# A nanobody interface on a fibronectin type-III domain

The surface covered by the nanobody centred on one β-strand of the target, a fibronectin type-III domain-containing protein from Euteleosteomorpha, and extended onto neighbouring strands and loops. All structures and effects described here were computed by modelling the complex, and none was measured.

Target sequence: MDPPKEMTVSYATEDSVTISWLRPFAPFDYYKMSCQSARGPVDSVVIDNNVTNYTLSSLHSATEYEINLNAVRGSQESKSITTSVFTGLTSDPLLSFLTPYDPVLPQL

Starting nanobody: EVQLVESGGGQVETGGSLRLSCQASGSTSSIYEMAWFRQRPGKEREFVATIGWHLGNITYGSSVKGRFTISRDNAKSTVYLQMNSLKPEDTAVYYCYADTRYGDSWGQGTQVTVSS

Here is the predicted structure of the unmutated complex.
Amino acid sequence: MDPPKEMTVSYATEDSVTISWLRPFAPFDYYKMSCQSARGPVDSVVIDNNVTNYTLSSLHSATEYEINLNAVRGSQESKSITTSVFTGLTSDPLLSFLTPYDPVLPQL
Amino acid sequence: EVQLVESGGGQVETGGSLRLSCQASGSTSSIYEMAWFRQRPGKEREFVATIGWHLGNITYGSSVKGRFTISRDNAKSTVYLQMNSLKPEDTAVYYCYADTRYGDSWGQGTQVTVSS
Repeated sequence: MDPPKEMTVSYATEDSVTISWLRPFAPFDYYKMSCQSARGPVDSVVIDNNVTNYTLSSLHSATEYEINLNAVRGSQESKSITTSVFTGLTSDPLLSFLTPYDPVLPQL
Repeated sequence: EVQLVESGGGQVETGGSLRLSCQASGSTSSIYEMAWFRQRPGKEREFVATIGWHLGNITYGSSVKGRFTISRDNAKSTVYLQMNSLKPEDTAVYYCYADTRYGDSWGQGTQVTVSS
């Protein structure tokens, strides 16, 4: 079974990241997403099969996270796709725009 | 290893409420996530609700969103499923699940029966 495709970071703030991807071609029941920083524990969530984006919240600021995503069908799991993301600095937007994949959320 | 014990199942009328509990024991520091799945009669096991163990991110299955609420008490290594506005279609065996460093752990299940 094929993995999710084209995982990208849509937004990153100092404590959250929004991840987008494309659905696998093969049938599956749900996604599993995990995240970890170098100094933190692994956390994971199950995500419904009918969405293609998700926002991880309550992240530590100025921290690089490894995000993994795969599809699950019964006892079978696809390979994971992986991206790295850097949360923004609290009250220091200059450092936030130095990372090529960490766009600051649009001003509301 | 992590062991999971469900409680709180039973019979309730349509429109009623139940609260399920799942207590984890053993290597509980290895938990990444706890969740509820259910198996309705003649159906495959399906996702109900999940909570990430450290960050607390929550997702729900579409059939229960707005009616069920997952919560946790990390000090007791326990998750809860508050089930409101129950329907006969919610009749199932409800399983507690943990994603851990050592792999998946499943509880034995608790029966929920919703009468019309």

Numbering runs sequentially along each chain, without an antibody scheme. Initially, CDR1 and CDR2 lay against target residues P41 to V46, with CDR2 also reaching Y54, L56 and S57. Framework phenylalanines rested on target Y30 and V46, and CDR3 bonded to target S44. Each round altered the baseline, meaning the best design up to that point.

## The central strand

In the first round, E33W greatly diminished binding, according to the model. Binder E33, in CDR1, had packed on target S44 and V45 and hydrogen-bonded to S44 and the V46 backbone. Tryptophan yielded no reliable complex, perhaps because its bulky ring could not fit this polar site.

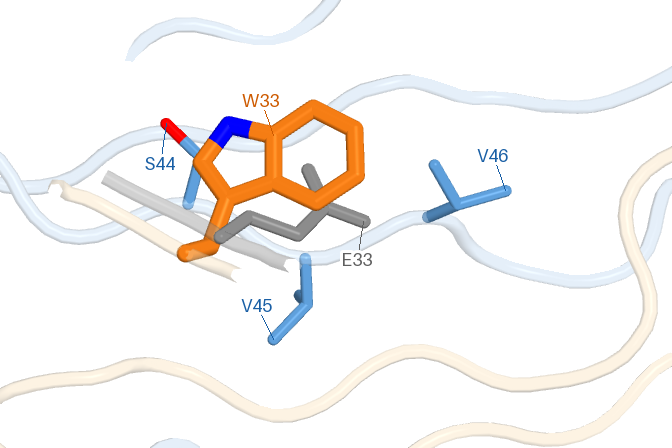
E33W beside target S44, V45 and V46, with the old side chain gray, the new one orange and target residues blue. Here and below, any dashes link polar atoms that lie close in one sampled model; the text goes by what most predictions agree on, which may be fewer bonds.

Compared with the baseline, G52S showed a large gain in predicted affinity. The CDR2 glycine had only grazed target D43 to V45, whereas serine packed and hydrogen-bonded against D43, its small hydroxyl being a natural partner for a carboxylate. Binder E33 also gained packing on target V46, and binder D99 a salt bridge to target K32. The change was carried forward.

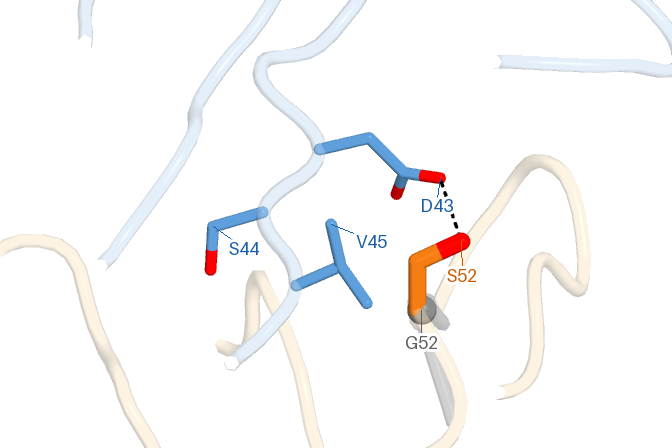
G52S beside target D43, S44 and V45.

S52G/L55Y seemed to lower modelled affinity sharply. Restoring glycine removed the serine's bond to target D43, while tyrosine, also in CDR2, kept the leucine's D43 contacts and reached target C35 and L59. Given the preceding round, losing serine could explain the decline, leaving the tyrosine's effect uncertain.

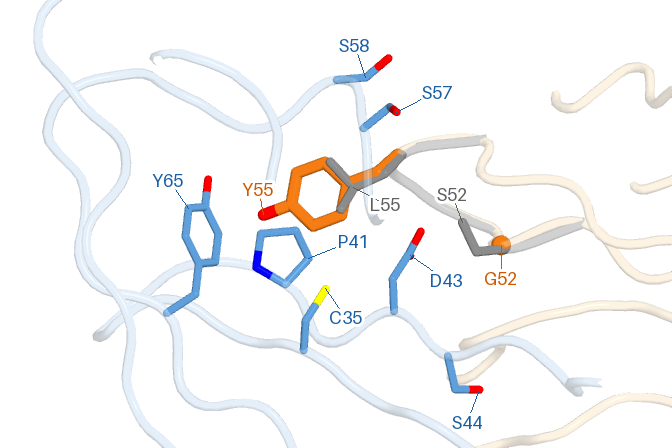
S52G/L55Y with target residues including C35, D43 and S44.

The model indicated that H54N likely weakened binding. Like the CDR2 histidine, asparagine packed on target P41 and D43 and bonded to D43 through its backbone. It even added hydrogen bonds to D43 and the target V42 backbone, so the contacts did not explain the loss.

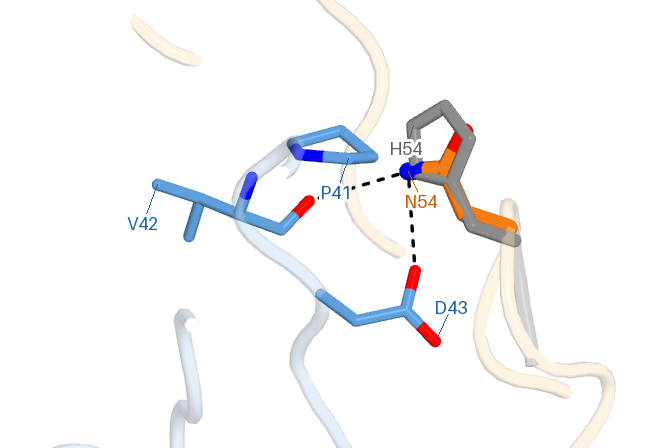
H54N beside target P41, V42 and D43.

Relative to the baseline, the binder carrying E33I suffered a large loss of computed affinity. Isoleucine still packed on target S44 and V45 but could not hydrogen-bond to S44 or the V46 backbone, and binder D99 also lost its S44 bond. New packing elsewhere apparently could not replace these polar links.

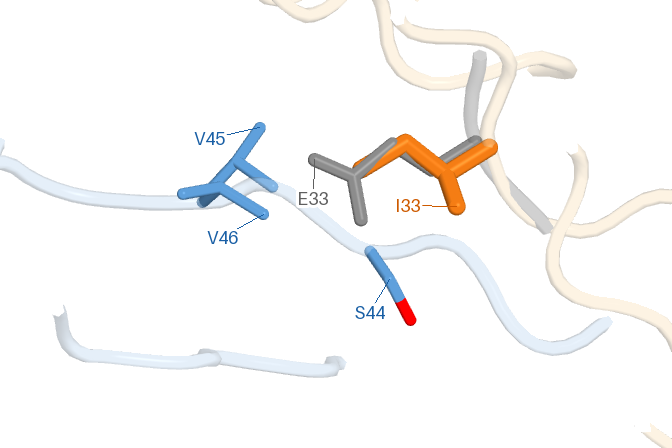
E33I beside target S44, V45 and V46.

## CDR1 and CDR2 along the strand

Y32H/T50S appeared to enhance predicted affinity and became the baseline. In CDR1, histidine kept the tyrosine's packing on target V42 and its backbone pairing with S44, though it lost D43 in this model. In CDR2, serine kept the threonine's packing on target V46 and added a hydrogen bond to its backbone. That bond may have helped, but neither change was tested alone.

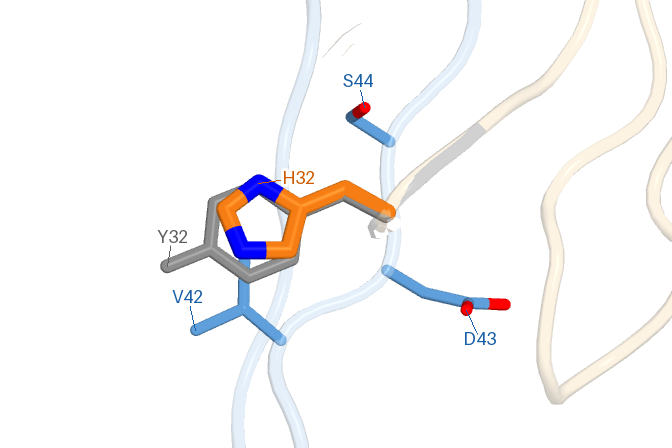
Y32H beside target V42, D43 and S44.

By the model's account, L55P likely caused a severe drop in binding. Binder L55 had packed on target D43 and bonded to it through the backbone. Proline, which lacks an amide hydrogen and restricts loop shape, probably disrupted that arrangement, and no dependable pose emerged.

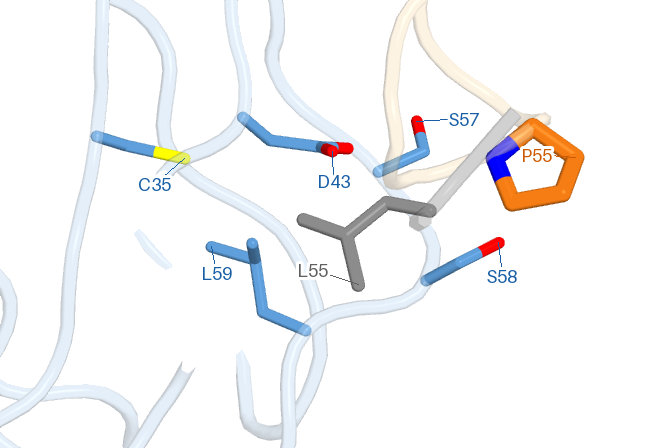
L55P laid onto the earlier design's pose, near target C35, D43 and L59.

Against the baseline, S50M showed much lower predicted affinity. Methionine packed on target V45 and V46 but gave up the serine's bond to the V46 backbone, and binder W53 lost its backbone bond to target D43. The longer side chain may have pushed its neighbours out of place.

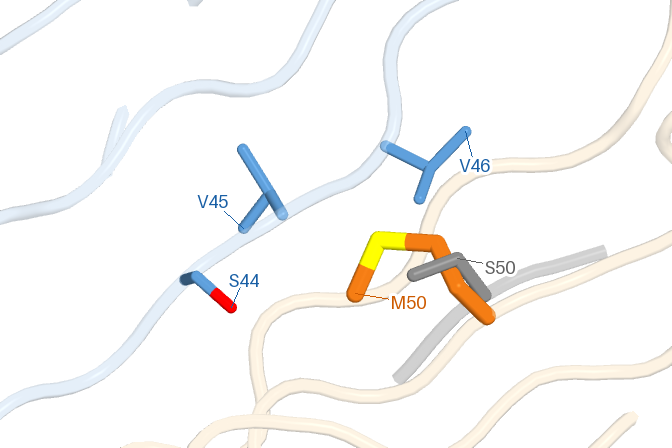
S50M beside target S44, V45 and V46.

N57P seemed to diminish computed affinity greatly. The CDR2 asparagine had packed on target L56 and S57 and hydrogen-bonded to the S57 backbone. The variant could not be placed with confidence, plausibly because proline removed the polar side chain and constrained the loop.

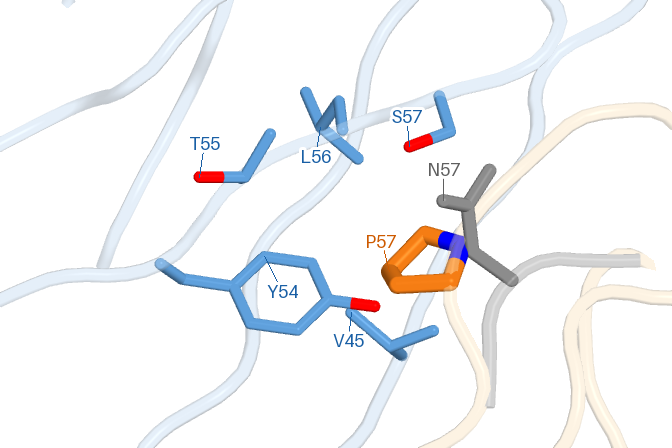
N57P laid onto the earlier design's pose, near target Y54, L56 and S57.

From what the model showed, E33Q likely enhanced binding, and it was kept. Glutamine preserved the glutamate's bonds to target S44 and the V46 backbone, although packing on V46 lapsed. A neutral amide can donate as well as accept hydrogen bonds, and may have cost less to bury than a charge. Tryptophan and isoleucine had not offered this combination of shape and polarity.

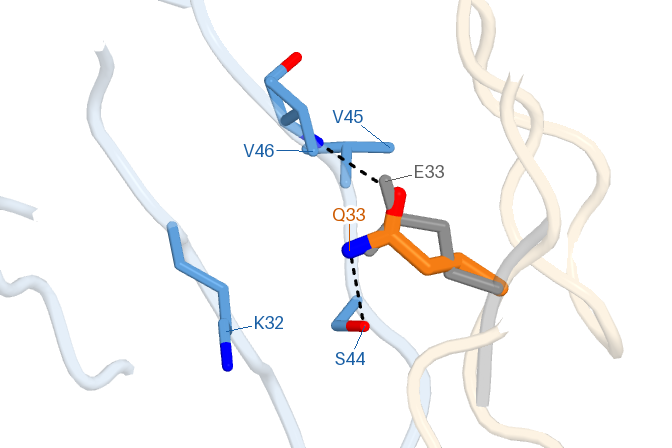
E33Q beside target K32, S44, V45 and V46.

In comparison to the baseline, S50D brought a steep fall in modelled affinity. Aspartate retained the serine's contacts with target V46 and added packing on V45, but binder Q33 lost its V45 packing and its bonds to S44 and V46. As with methionine, a larger residue here apparently disturbed nearby contacts, and its charge may have added to the cost.

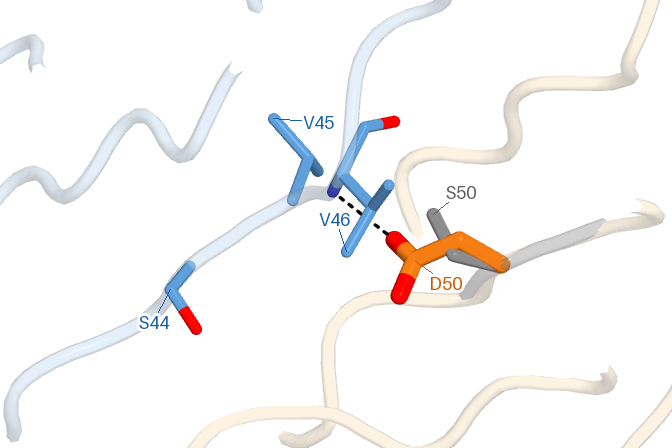
S50D beside target S44, V45 and V46.

## The flanks of the interface

D99K appeared to reduce predicted affinity. The CDR3 aspartate had formed a salt bridge with target K32 and a hydrogen bond with S44. Lysine made neither and merely packed on K32, so an attraction was probably exchanged for repulsion.

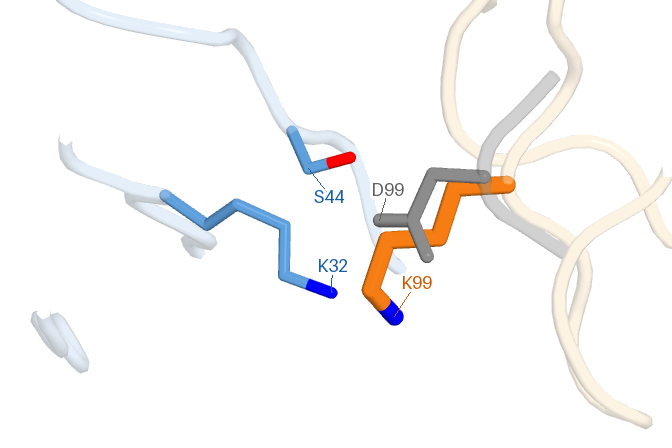
D99K beside target K32 and S44.

The model suggested that I31P had essentially no effect on binding. The CDR1 isoleucine had only brushed target V42, and proline made no lasting contact, so little was at stake. Binder I58 gained a backbone bond to target Y54 without evident benefit, and the baseline stood.

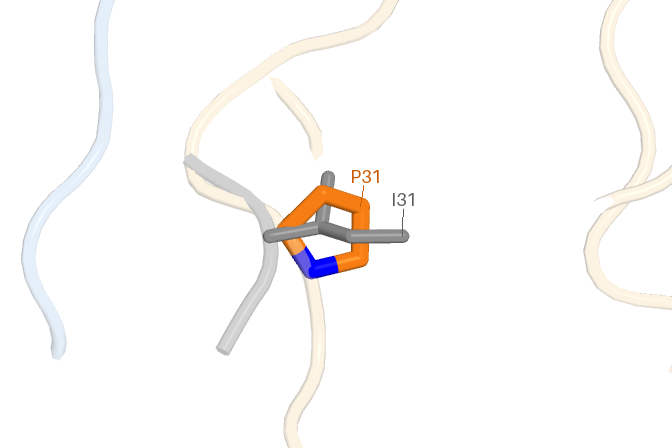
I31P, with no target residue close enough to be drawn.

The binder carrying I31L/L55I showed about the same computed affinity as the baseline and was not adopted. Binder position 31 remained marginal to target V42. Isoleucine at 55 kept the leucine's packing and backbone bond with target D43 and added packing on S58, consistent with a conservative exchange.

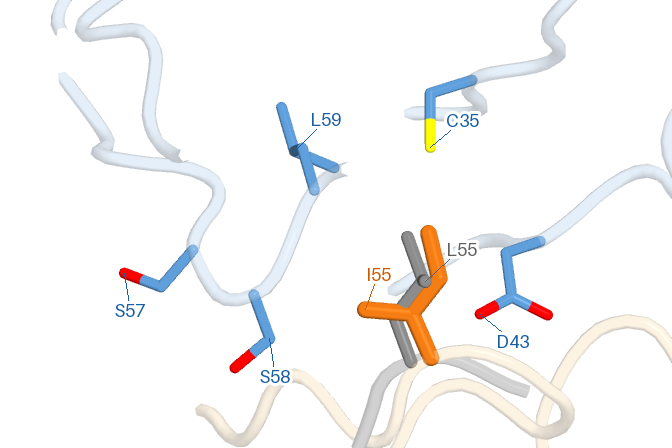
L55I beside target C35, D43, S57, S58 and L59.

## Around target D43

S52H seemed to cut predicted affinity drastically. Binder S52 had sat against target D43 and hydrogen-bonded to it, whereas histidine gave no credible pose. Its rigid ring was probably difficult to accommodate so near the strand.

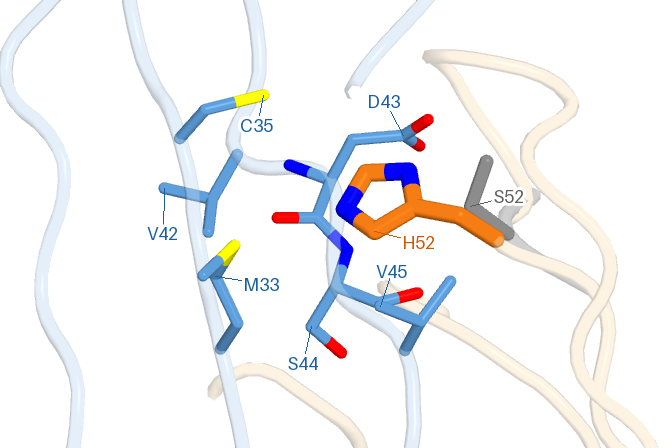
S52H laid onto the earlier design's pose, near target D43, S44 and V45.

According to the model, S52T/Y97H likely weakened binding greatly. Threonine packed on target D43 to V45 but lacked the serine's hydrogen bond, and binder Q33 lost its bonds to target S44 and V46. In CDR3, faint contact at position 97 shifted from target K32 and V46 to Y30. Crowding by the threonine methyl was plausible, but the two changes could not be separated.

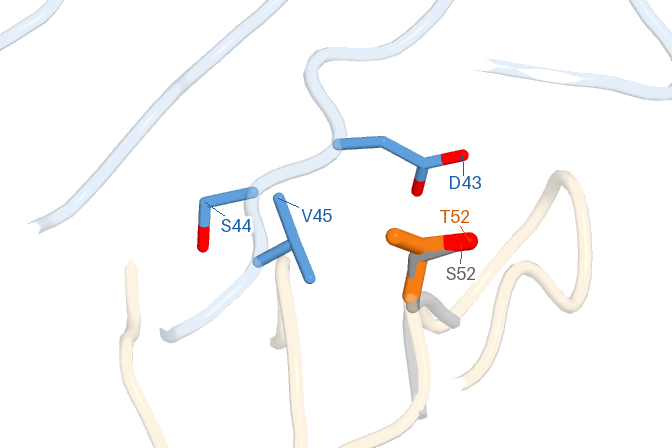
S52T beside target D43, S44 and V45.

Set beside the baseline, S52Q/L55Y showed a loss of predicted affinity. Glutamine packed on target D43 without the serine's hydrogen bond, and binder W53 lost its backbone bond to D43. Tyrosine kept the leucine's contacts and extended to target C35, P41 and L59. The missing bonds may have outweighed this packing, though neither change was isolated.

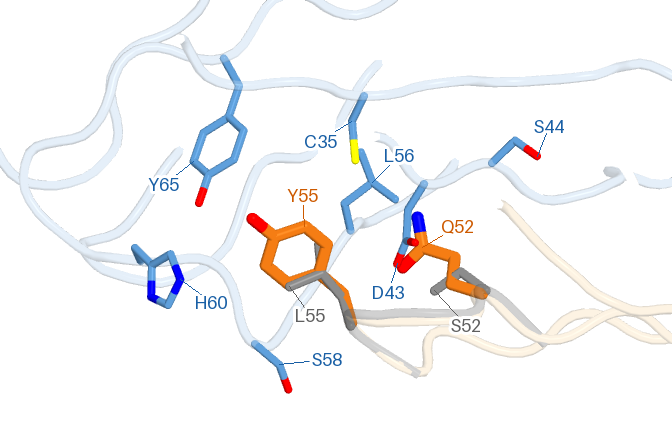
S52Q/L55Y with target residues including C35, D43 and S44.

S52D appeared to diminish modelled affinity severely. Aspartate lost the serine's contacts with target D43 and lay only loosely near V46 and Y54, while binder F37 lost its packing on target V46. Repulsion between the two aspartates may have shifted the binder.

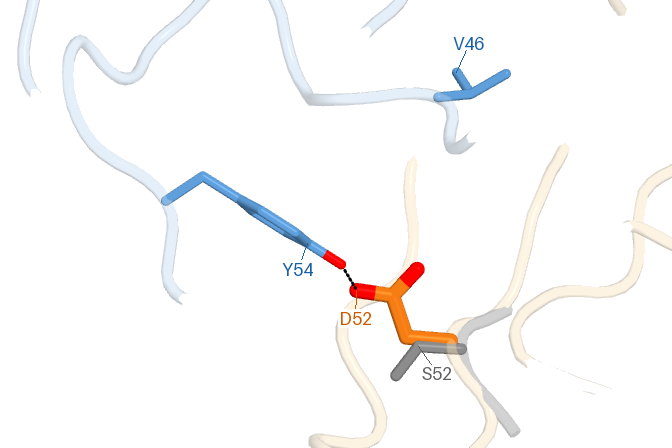
S52D near target V46 and Y54, with the old binder laid onto the new pose.

## What the surface favored

The best design combined Y32H, E33Q, T50S and G52S, and was predicted to bind far better than the starting nanobody.

Final sequence: EVQLVESGGGQVETGGSLRLSCQASGSTSSIHQMAWFRQRPGKEREFVASISWHLGNITYGSSVKGRFTISRDNAKSTVYLQMNSLKPEDTAVYYCYADTRYGDSWGQGTQVTVSS

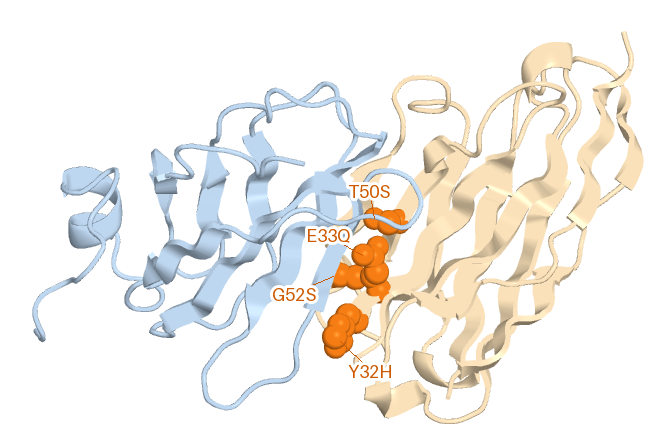
The final complex, with the target pale blue, the binder pale orange and side chains differing from the start as orange spheres.

The predictions favored compact, polar partners for target D43 to V46. At binder position 52, serine was preferred, and it alone among the residues tried hydrogen-bonded to target D43. Position 33 favored a neutral glutamine bonding to target S44 and the V46 backbone. Position 50 favored a small hydroxyl beside V46, although S50 and H32 were supported only as a pair.

Around this core, the models favored an acid at binder position 99 facing target K32, histidine over asparagine at 54, and asparagine over proline at 57. Leucine or isoleucine served at 55, preserving the backbone bond to target D43, while position 31 was tolerant. The predictions argued against bulky or acidic residues at binder positions 50 and 52, hydrophobic residues at 33, a positive charge at 99, and proline at 55 or 57.